The target here is ArsD, the arsenical resistance operon trans-acting repressor from *Desulfocurvibacter africanus*, and the sequence below may be only one domain of it. The binder is a nanobody. All structures and binding outcomes discussed here came from computation, not from the bench, so whether any of these designs really binds is unknown.

Target sequence: MPNVIIDLYIPHASCPCSPARNDPKADRFNTLLLDLKEQRPGLAYRVFALNTHFAMFKTNLQVAAVLRDEGHDALPLIFVEGELRFKGSYPVREELEAVLNERENTGRLGA

Starting nanobody: QVQLQESGGGLVQPGGSLRLSCAASGTISDSDYMGWYRQAPGKERELVASILFGRVTYYAESVEGRFTISRDNVKNTLYLQMNSLKPEDTAMYYCRDEDTESWGQGTQVTVSS

This is the structural model for those sequences.
Amino acid sequence: MPNVIIDLYIPHASCPCSPARNDPKADRFNTLLLDLKEQRPGLAYRVFALNTHFAMFKTNLQVAAVLRDEGHDALPLIFVEGELRFKGSYPVREELEAVLNERENTGRLGA
Amino acid sequence: QVQLQESGGGLVQPGGSLRLSCAASGTISDSDYMGWYRQAPGKERELVASILFGRVTYYAESVEGRFTISRDNVKNTLYLQMNSLKPEDTAMYYCRDEDTESWGQGTQVTVSS
């Protein structure tokens, strides 16, 4: 069972059929998530793209509210355990790890 | 039930422009996600562009930079501005309400010299 779930909302998924169109910042972030998942066995992530998962953008009320207010530039939206932690740009490794470490410390100490 | 009616198609020369409209009528759920599709003879219908909340857009690679989708929520009308048209854009264009899965009847766009 995963201990921490990251949810990523993006405008479109990368596709091998159209590599020139893929967003390199999104691809680098996906590489970071794969590396972190190898290092942190309890880490899981889900990716929701507008062109393939549009229903998720509506049913997540936080996503819907942010997008209605701020529009396209609010993407990507990155949630950690249901809390919106990053929007409008992808965090670097150190920023994401700080959030993940915060969750581990809070969960261990909250007993 | 949502009824969708496309208009604005026609014959245009390469490099030209057209603006398609899709008017919605009848009983409408508050539809947040709408799109334009097209179907050329002998091909499957393909997504051209979509718009969520009137704010967040997606475009097929073949039209990005040339086509602009927009929505007027007051008039309940979806638009597709098509610039720099190419013969490859020749197709029947359909409006779709993604929430209700309703289709319009289509409007023909023909790009020919």
């Amino acid at each position: 069972m995963p201990n921490v779930i990251i949810d990523l909302y993006i405008p479109h998924a990368s596709c091998p059929c159209s590599p020139a169109r893929n967003d390199p910042k999104a691809d680098r972030f996906n590489t970071l998530l794969l590396d972190l998942k190898e290092q942190r066995p309890g880490l899981a992530y889900r990716v929701f793209a507008l062109n393939t998962h549009f229903a998720m953008f509506k049913t997540n009320l936080q996503v819907a509210a942010v997008l209605r207010d701020e529009g396209h530039d609010a993407l990507p939206l990155i949630f950690v355990e249901g809390e919106l932690r990053f929007k409008g740009s992808y965090p670097v490794r150190e920023e994401l790890e700080a959030v993940l470490n915060e969750r581990e410390n809070t969960g261990r100490l909250g007993a | 039930q949502v009824q969708l009616q496309e208009s604005g198609g026609g014959l245009v020369q390469p490099g030209g422009s057209l603006r398609l409209s899709c008017a919605a009528s009848g009983t409408i759920s508050d539809s947040d996600y709408m799109g334009w599709y097209r179907q050329a003879p002998g091909k499957e219908r393909e997504l051209v562009a979509s718009i969520l909340f009137g704010r967040v857009t997606y475009y097929a690679e073949s039209v990005e930079g040339r086509f602009t989708i927009s929505r007027d929520n007051v008039k309940n009308t979806l638009y597709l501005q098509m610039n720099s048209l190419k013969p490859e854009d020749t197709a029947m264009y359909y409006c779709r309400d993604e929430d209700t899965e309703s289709w319009g009847q289509g409007t023909q766009v023909t790009v020919s010299s």

Residue numbers simply count along each chain as shown, not by an antibody scheme. In the starting model, the nanobody sat on a patch built from target helices and the loops beside them, and CDR2 supplied most of the contacts. Binder L52 and F53 covered target L50, F57, K58, A64, L67 and R68. Binder R55 reached the backbone of target R68, D69 and E70 through its side chain. Acidic binder residues faced basic target ones: D32 paired with K58 and R68, D99 with K58, and E64 with R21. Binder Y33 lay against target L50 and F54, V56 against L50, L67 and H72, and Y58 against H12 and N51. T57 and Y59 contributed hydrogen bonds from their own backbones, to target H72 and R21.

The first variant was Y33T + Y58F. Should it be adopted, the target would, by prediction, be held more weakly. Y33 in CDR1 had packed against target L50 and F54, and Y58 in CDR2 against H12 and N51. The model did not settle on a placement for the variant, so its new contacts can't be read. A plausible reason is that threonine has no aromatic ring to offer F54. The starting design remained the current lead.

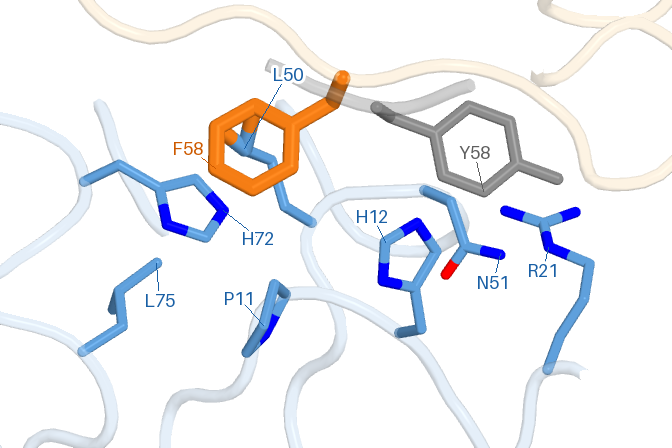
Close-up of Y58F, with the old side chain in gray, the new one in orange and target residues including H12, L50 and N51 in blue. In every panel, a dashed line is a polar contact in that particular model; the discussion ignores those that don't recur across predictions.

Next came Y33S + F53W + R55L. Checked in silico, it looked like a large binder downgrade. In the current lead, F53 covered target K58, A64, L67 and R68, while R55's side chain hydrogen-bonded to the backbone of R68, D69 and E70. No trustworthy pose came back for the variant. Leucine cannot form hydrogen bonds with its side chain, which probably hurt at position 55, but three changes came together and the blame can't be divided. None was kept.

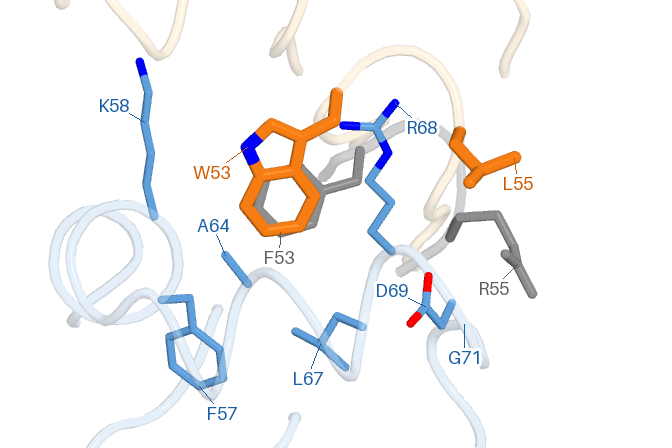
Close-up of F53W and R55L, with target residues including K58, L67, R68 and D69.

The variant L52I + F53R + V56F + D99S followed. On this prediction, it would make binding much weaker. L52, F53 and V56 all sat in CDR2 over a mostly nonpolar stretch of the target, and D99 in CDR3 formed a salt bridge with target K58. The variant's own pose was too uncertain to interpret. Charge offers one likely reason: F53R put a positive side chain where F53 had touched K58 and R68, and D99S took away a negative one. The current lead stayed put.

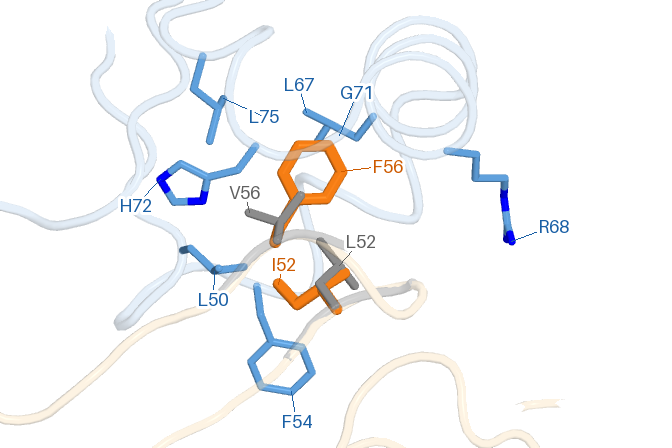
Close-up of V56F and L52I, with the variant laid onto the earlier design's pose near target L50, F54, L67 and H72.

R55K + Y58R + D99Y was tried on the same lead. The effect on predicted binding was strongly detrimental. R55 had held the target backbone at R68, D69 and E70, Y58 had touched H12 and N51, and D99 had paired with K58. Again the model could not place the variant reliably. Lysine kept the positive charge at position 55, so the loss of D99's negative charge opposite K58 is perhaps the simpler explanation, though not an isolated one. The lead was unchanged.

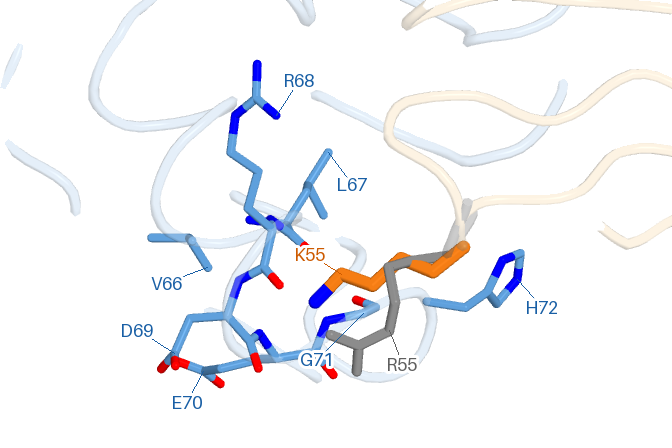
Close-up of R55K, with the variant laid onto the earlier design's pose near target R68, D69, E70 and G71.

Then there was L52N + Y59V + D99F. Should these changes be adopted, the target would be held far more weakly, according to the prediction. L52 had packed on target L50, F57 and K58, Y59 had hydrogen-bonded to R21 through its backbone, and D99 had formed its salt bridge with K58. What replaced those contacts is unclear, since the modelled pose wasn't dependable. Asparagine is polar, which likely suited the greasy surface of L50 and F57 less well than leucine did. Nothing carried forward.

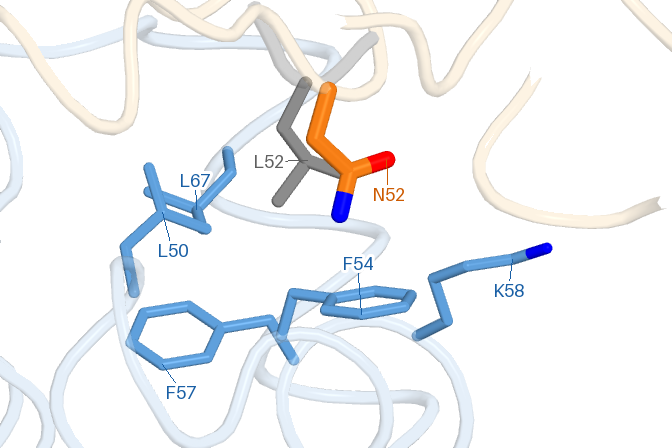
Close-up of L52N, with the variant laid onto the earlier design's pose near target L50, F54, F57 and K58.

F53L + R55S + T57W + D99W was another four-change variant. Checked in silico, it looked like a severe downgrade. It touched F53's contacts with K58, A64, L67 and R68, R55's grip on the R68–E70 backbone, T57's backbone hydrogen bond to H72, and D99's salt bridge with K58. The prediction gave no firm replacement for any of them. Serine is much shorter than arginine and uncharged, so it probably could not stand in for R55. The starting design was still the current lead.

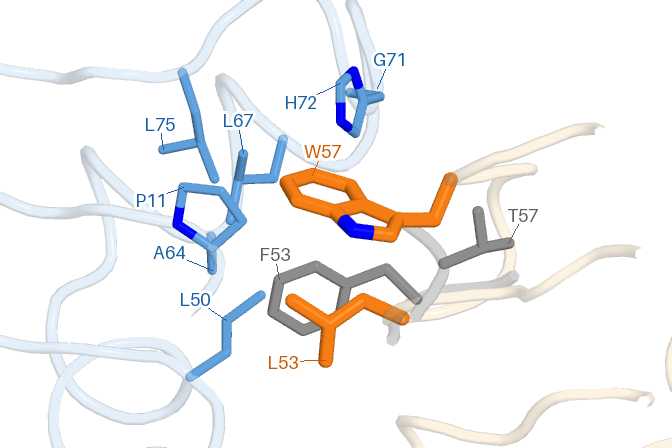
Close-up of F53L and T57W, with target residues including A64, L67, G71 and H72.

The next variant was Y33W + S50Q + Y58N. On this prediction, it would make binding stronger, and it became the current lead with all three changes carried forward. W33 packed on target F54 and A55. Q50 lay on F54, where S50 had made no lasting contact. N58 gave up Y58's contact with H12, but its side chain hydrogen-bonded to the backbone of L50 and it packed on L50, N51 and F54. Asparagine's small polar side chain seemed to suit that spot, though the variant doesn't show how much each change contributed.

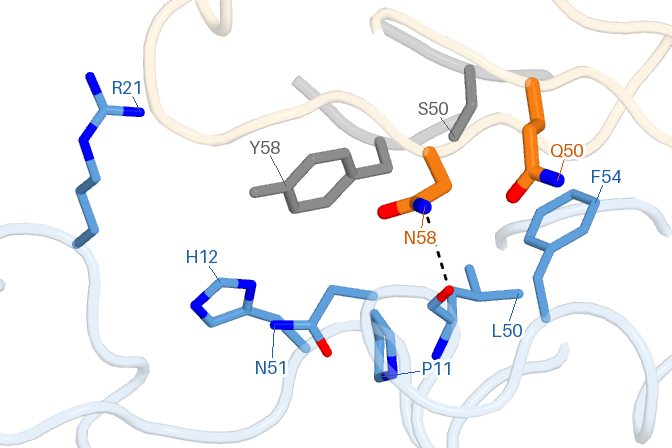
Close-up of Y58N and S50Q, with target residues including H12, L50, N51 and F54.

On that new lead, D32G + W33V + Q50Y + I51W was tried. Its effect on predicted binding was strongly detrimental. D32 had been paired with K58, W33 and Q50 had packed on F54, and I51 had only grazed F54. The variant's placement was too unsure to say what its new residues did. Glycine has no charge, so K58 probably lost one of its two acidic partners. All four changes were dropped.

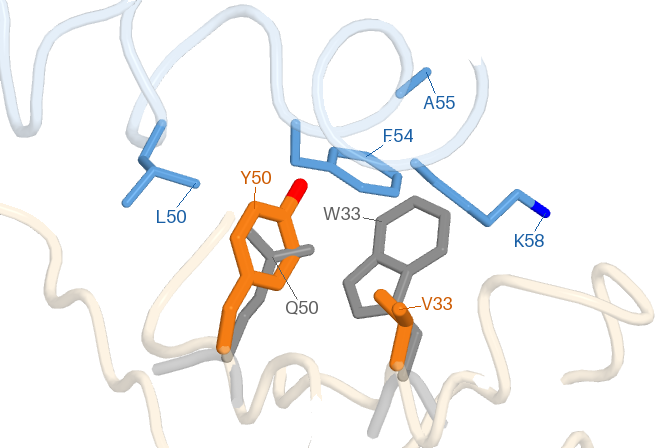
Close-up of W33V and Q50Y, with target residues L50, F54, A55 and K58.

D32W + Q50V + R55S + N58G came next. Should it be adopted, the target would be held more weakly, as predicted. This time the contacts could be read, and the whole pose had shifted. W32 found no stable partner, V50 moved to L50, and S55 only brushed G71 and H72 in place of R55's hydrogen bonds to the R68 and D69 backbone. G58 made only light contact. W33 picked up K58 and T57 regained its backbone bond to H72, but these gains evidently did not compensate. Serine was probably too short to replace arginine. The lead stood.

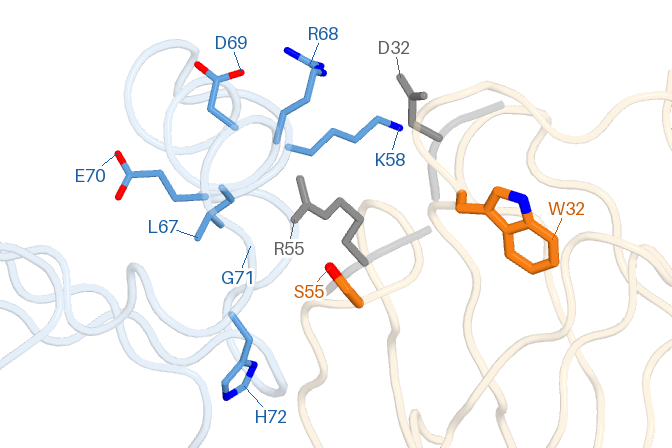
Close-up of R55S and D32W, with target residues including K58, R68, D69 and G71.

A two-change variant, D32R + R55Y, was then modelled on the lead. Checked in silico, it looked like a major downgrade. D32 had formed a salt bridge with K58, and R55 had hydrogen-bonded to the backbone of R68 and D69 while touching E70 and G71. No pose was firm enough to show what replaced them. The likeliest problem is charge: arginine at 32 would repel K58 where aspartate had attracted it. Neither change was kept.

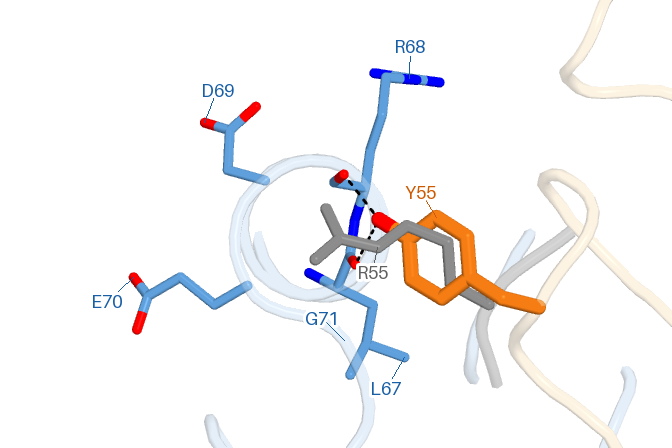
Close-up of R55Y, with target residues L67, R68, D69, E70 and G71.

L52R + D99N also went onto the current lead. On this prediction, it would make binding far weaker. L52 had been packed on target F54, F57 and K58, and D99 was bound to K58 by a salt bridge. The variant itself could not be placed with any certainty. Both changes made the binder more positive near K58, which plausibly explains the drop, although the two can't be separated. The lead didn't move.

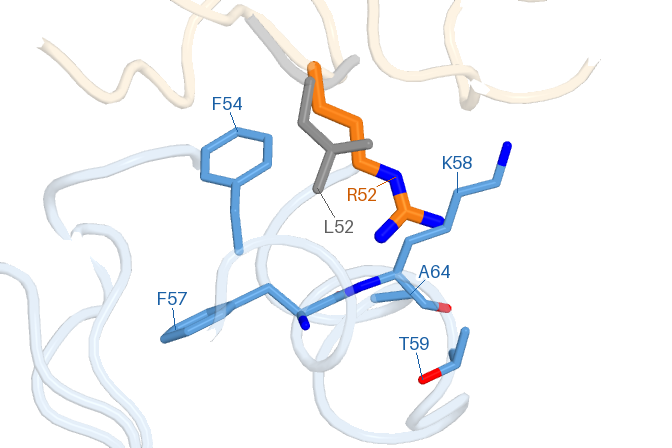
Close-up of L52R, with the variant laid onto the earlier design's pose near target F54, F57, K58 and A64.

D30N + Q50S + N58F followed. The effect on predicted binding was detrimental. Position 30 had no lasting target contact before or after, and S50 still touched F54. F58 kept the packing on L50, N51 and F54 but lost N58's hydrogen bond to the L50 backbone. Phenylalanine's side chain cannot make such a bond, which is the clearest difference visible here. The three changes were discarded.

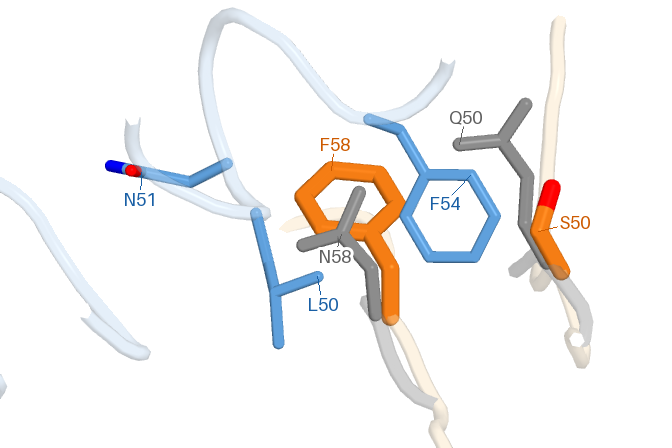
Close-up of N58F and Q50S, with target residues L50, N51 and F54.

Another variant of the lead was W33F + L52F + N58Y. Should it be adopted, the prediction is that the target would be held more weakly. F33 kept F54 but lost A55. F52 touched L50 and F54 but let go of F57 and K58. Y58 returned to H12 and N51, as in the starting design, and the side-chain bond to L50's backbone disappeared. Q50 lost F54 too. Some contacts were gained, including T57's backbone bond to H72, but the losses seem to have mattered more. The larger ring at 52 may have fitted less well than leucine.

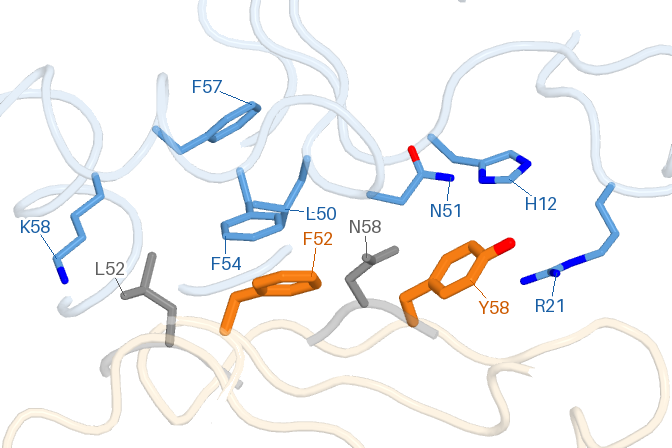
Close-up of L52F and N58Y, with target residues including H12, L50, F54, F57 and K58.

W33Q + Q50S + T57A + N58F was the following variant. Checked in silico, it looked like a downgrade. Q33 still lay on F54 but no longer on A55, S50 barely reached F54, and A57 had no steady contact where T57 had made only faint ones. F58 was left with F54 alone. The salt bridge between D32 and target K58 also vanished, although D32 itself was unchanged. Losing that charge pairing probably weakened the interface, but no single change can be blamed. The lead was retained.

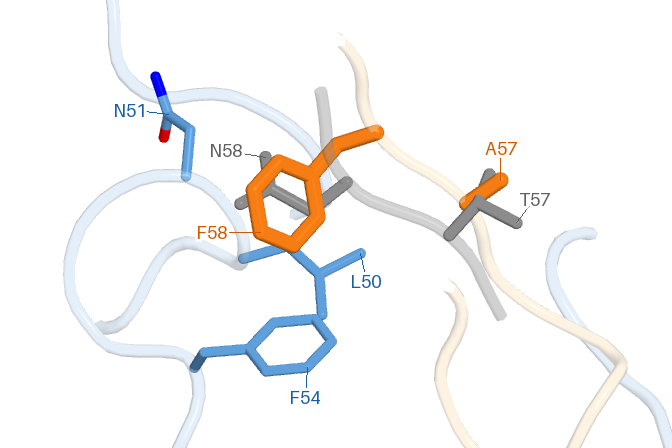
Close-up of N58F and T57A, with target residues L50, N51 and F54.

L52Y + F53L changed two neighbors in CDR2. On this prediction, binding would be much weaker. L52 had covered F54, F57 and K58, and F53 had covered A64, L67 and R68. The model offered no reliable view of the new side chains. Leucine is smaller than phenylalanine and has no ring, so it may have left some of the A64 and L67 surface uncovered. Both positions stayed as they were in the lead.

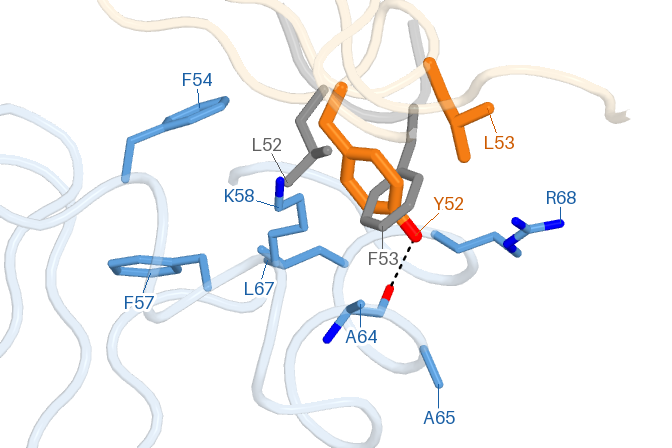
Close-up of L52Y and F53L, with target residues including F54, F57, A64, L67 and R68.

W33Y + V56Y came next, its first change restoring the starting residue at 33. The effect on predicted binding was favorable, and both changes went into the current lead. Y33 packed on F54 and K58. Y56 kept L50 and L67, reached D73 and L75, and hydrogen-bonded to the backbone of A74. R55 moved, swapping its bonds to the R68 and D69 backbone for one to G71. Tyrosine is larger than valine and can hydrogen-bond, which may explain the gain at 56, but the two changes weren't tested apart.

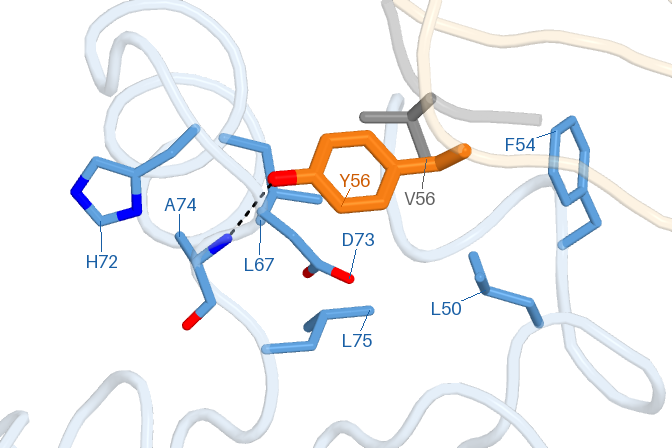
Close-up of V56Y, with target residues including L67, H72, D73, A74 and L75.

The new lead was then given I51Y + R55Q. Should it be adopted, the target would be held far more weakly, by prediction. I51 had only skimmed F54. R55 had been bonded to the G71 backbone and packed on H72 and D73. The variant's contacts were too uncertain to use. Glutamine is polar but neutral, so the missing positive charge is a reasonable suspect, with I51Y a possible contributor. Neither change was kept.

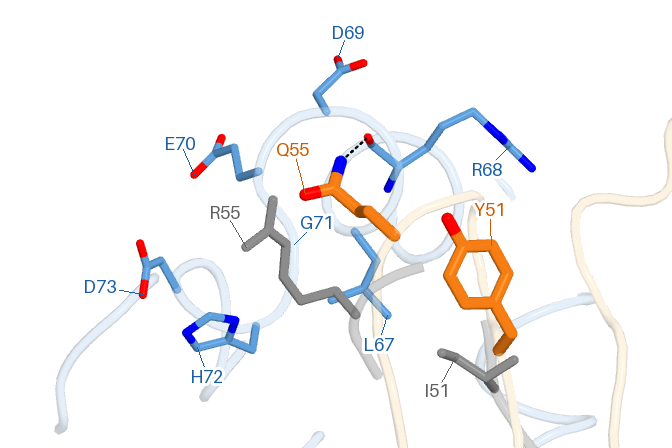
Close-up of R55Q and I51Y, with target residues including R68, G71, H72 and D73.

I51D + Y56V + T57A + E98F followed, with Y56V restoring the starting valine. Checked in silico, it looked like an upgrade, and all four changes joined the current lead. D51 and A57 made only the faint contacts their predecessors had, and F98 made no steady one. V56 packed on L50, F54, L67 and H72. Around it, D32 formed a salt bridge with R68, and R55 regained its bond to the R68 backbone. Those recovered polar contacts may account for the improvement, but the contacts don't explain what D51 or F98 added.

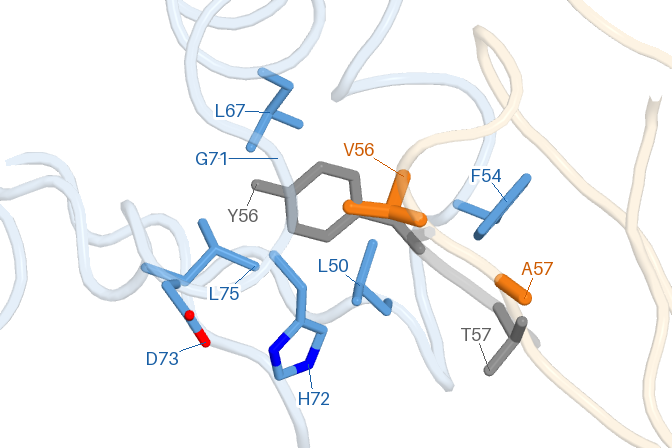
Close-up of Y56V and T57A, with target residues including L50, F54, L67 and H72.

On this lead, V56Q + D99N was tried. On this prediction, it would make binding much weaker. V56 had packed on L50, F54, L67 and H72, and D99 had its salt bridge with K58. How the variant would sit could not be determined. Asparagine is nearly the same size as aspartate but neutral, so the lost charge is a likely cause, while glutamine's polarity among L50, F54 and L67 may have added to it. The lead held.

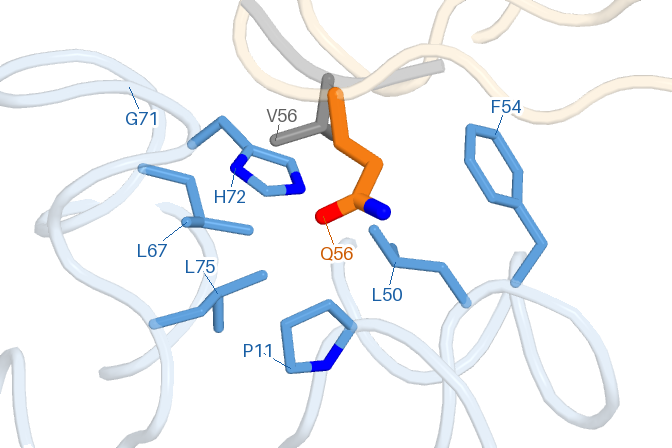
Close-up of V56Q, with the variant laid onto the earlier design's pose near target L50, F54, L67 and H72.

That closed the series, leaving the I51D + Y56V + T57A + E98F variant as the overall best, with a confidently modelled interface and predicted binding far stronger than the start. Its net changes from the starting design were S50Q, I51D, T57A, Y58N and E98F.

Overall best design: QVQLQESGGGLVQPGGSLRLSCAASGTISDSDYMGWYRQAPGKERELVAQDLFGRVANYAESVEGRFTISRDNVKNTLYLQMNSLKPEDTAMYYCRDFDTESWGQGTQVTVSS

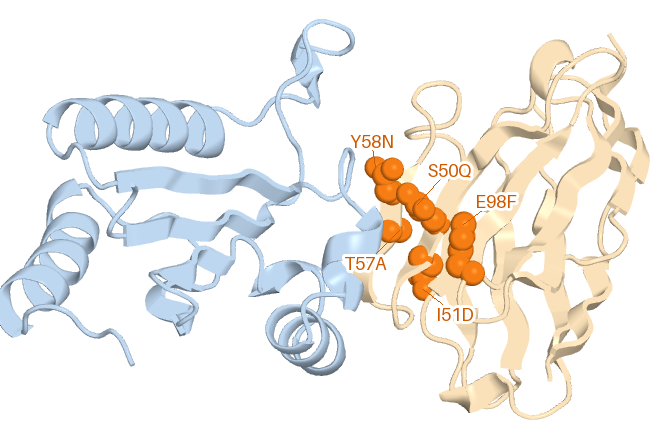
The whole final complex, with the target in pale blue, the binder in pale orange and the side chains that differ from the start as orange spheres.

So what does this target want from a binder? The predictions favor acidic side chains opposite its basic K58 and R68. Binder D99 is the steadiest example: serine, tyrosine, phenylalanine, tryptophan and asparagine all went with large predicted losses, though always alongside other changes. D32 looks similar, with glycine, tryptophan and arginine all in losing variants.

R55 seems to want to stay arginine, long and charged, reaching the target backbone around R68 to G71. Leucine, lysine, serine, tyrosine and glutamine all appeared in weaker variants, again never alone. L52 and F53 cover the greasy surface between F54 and L67, and the predictions favor keeping both. Polar or charged replacements look risky there, and even other nonpolar ones came out worse in combination.

Position 33 favors an aromatic ring against F54. Tyrosine and tryptophan both appeared in leads, while the phenylalanine variant was weaker, with other changes present. At 58, asparagine is favored for its side-chain bond to the L50 backbone; glycine, phenylalanine and tyrosine did worse in mixed variants. Q50 adds contact with F54, and valine, serine and tyrosine there never improved a lead. Position 56 accepted valine or tyrosine, but not phenylalanine or glutamine in the combinations tried. The benefits of D51, A57 and F98 remain unproven individually, since they arrived together and touch the target little or not at all.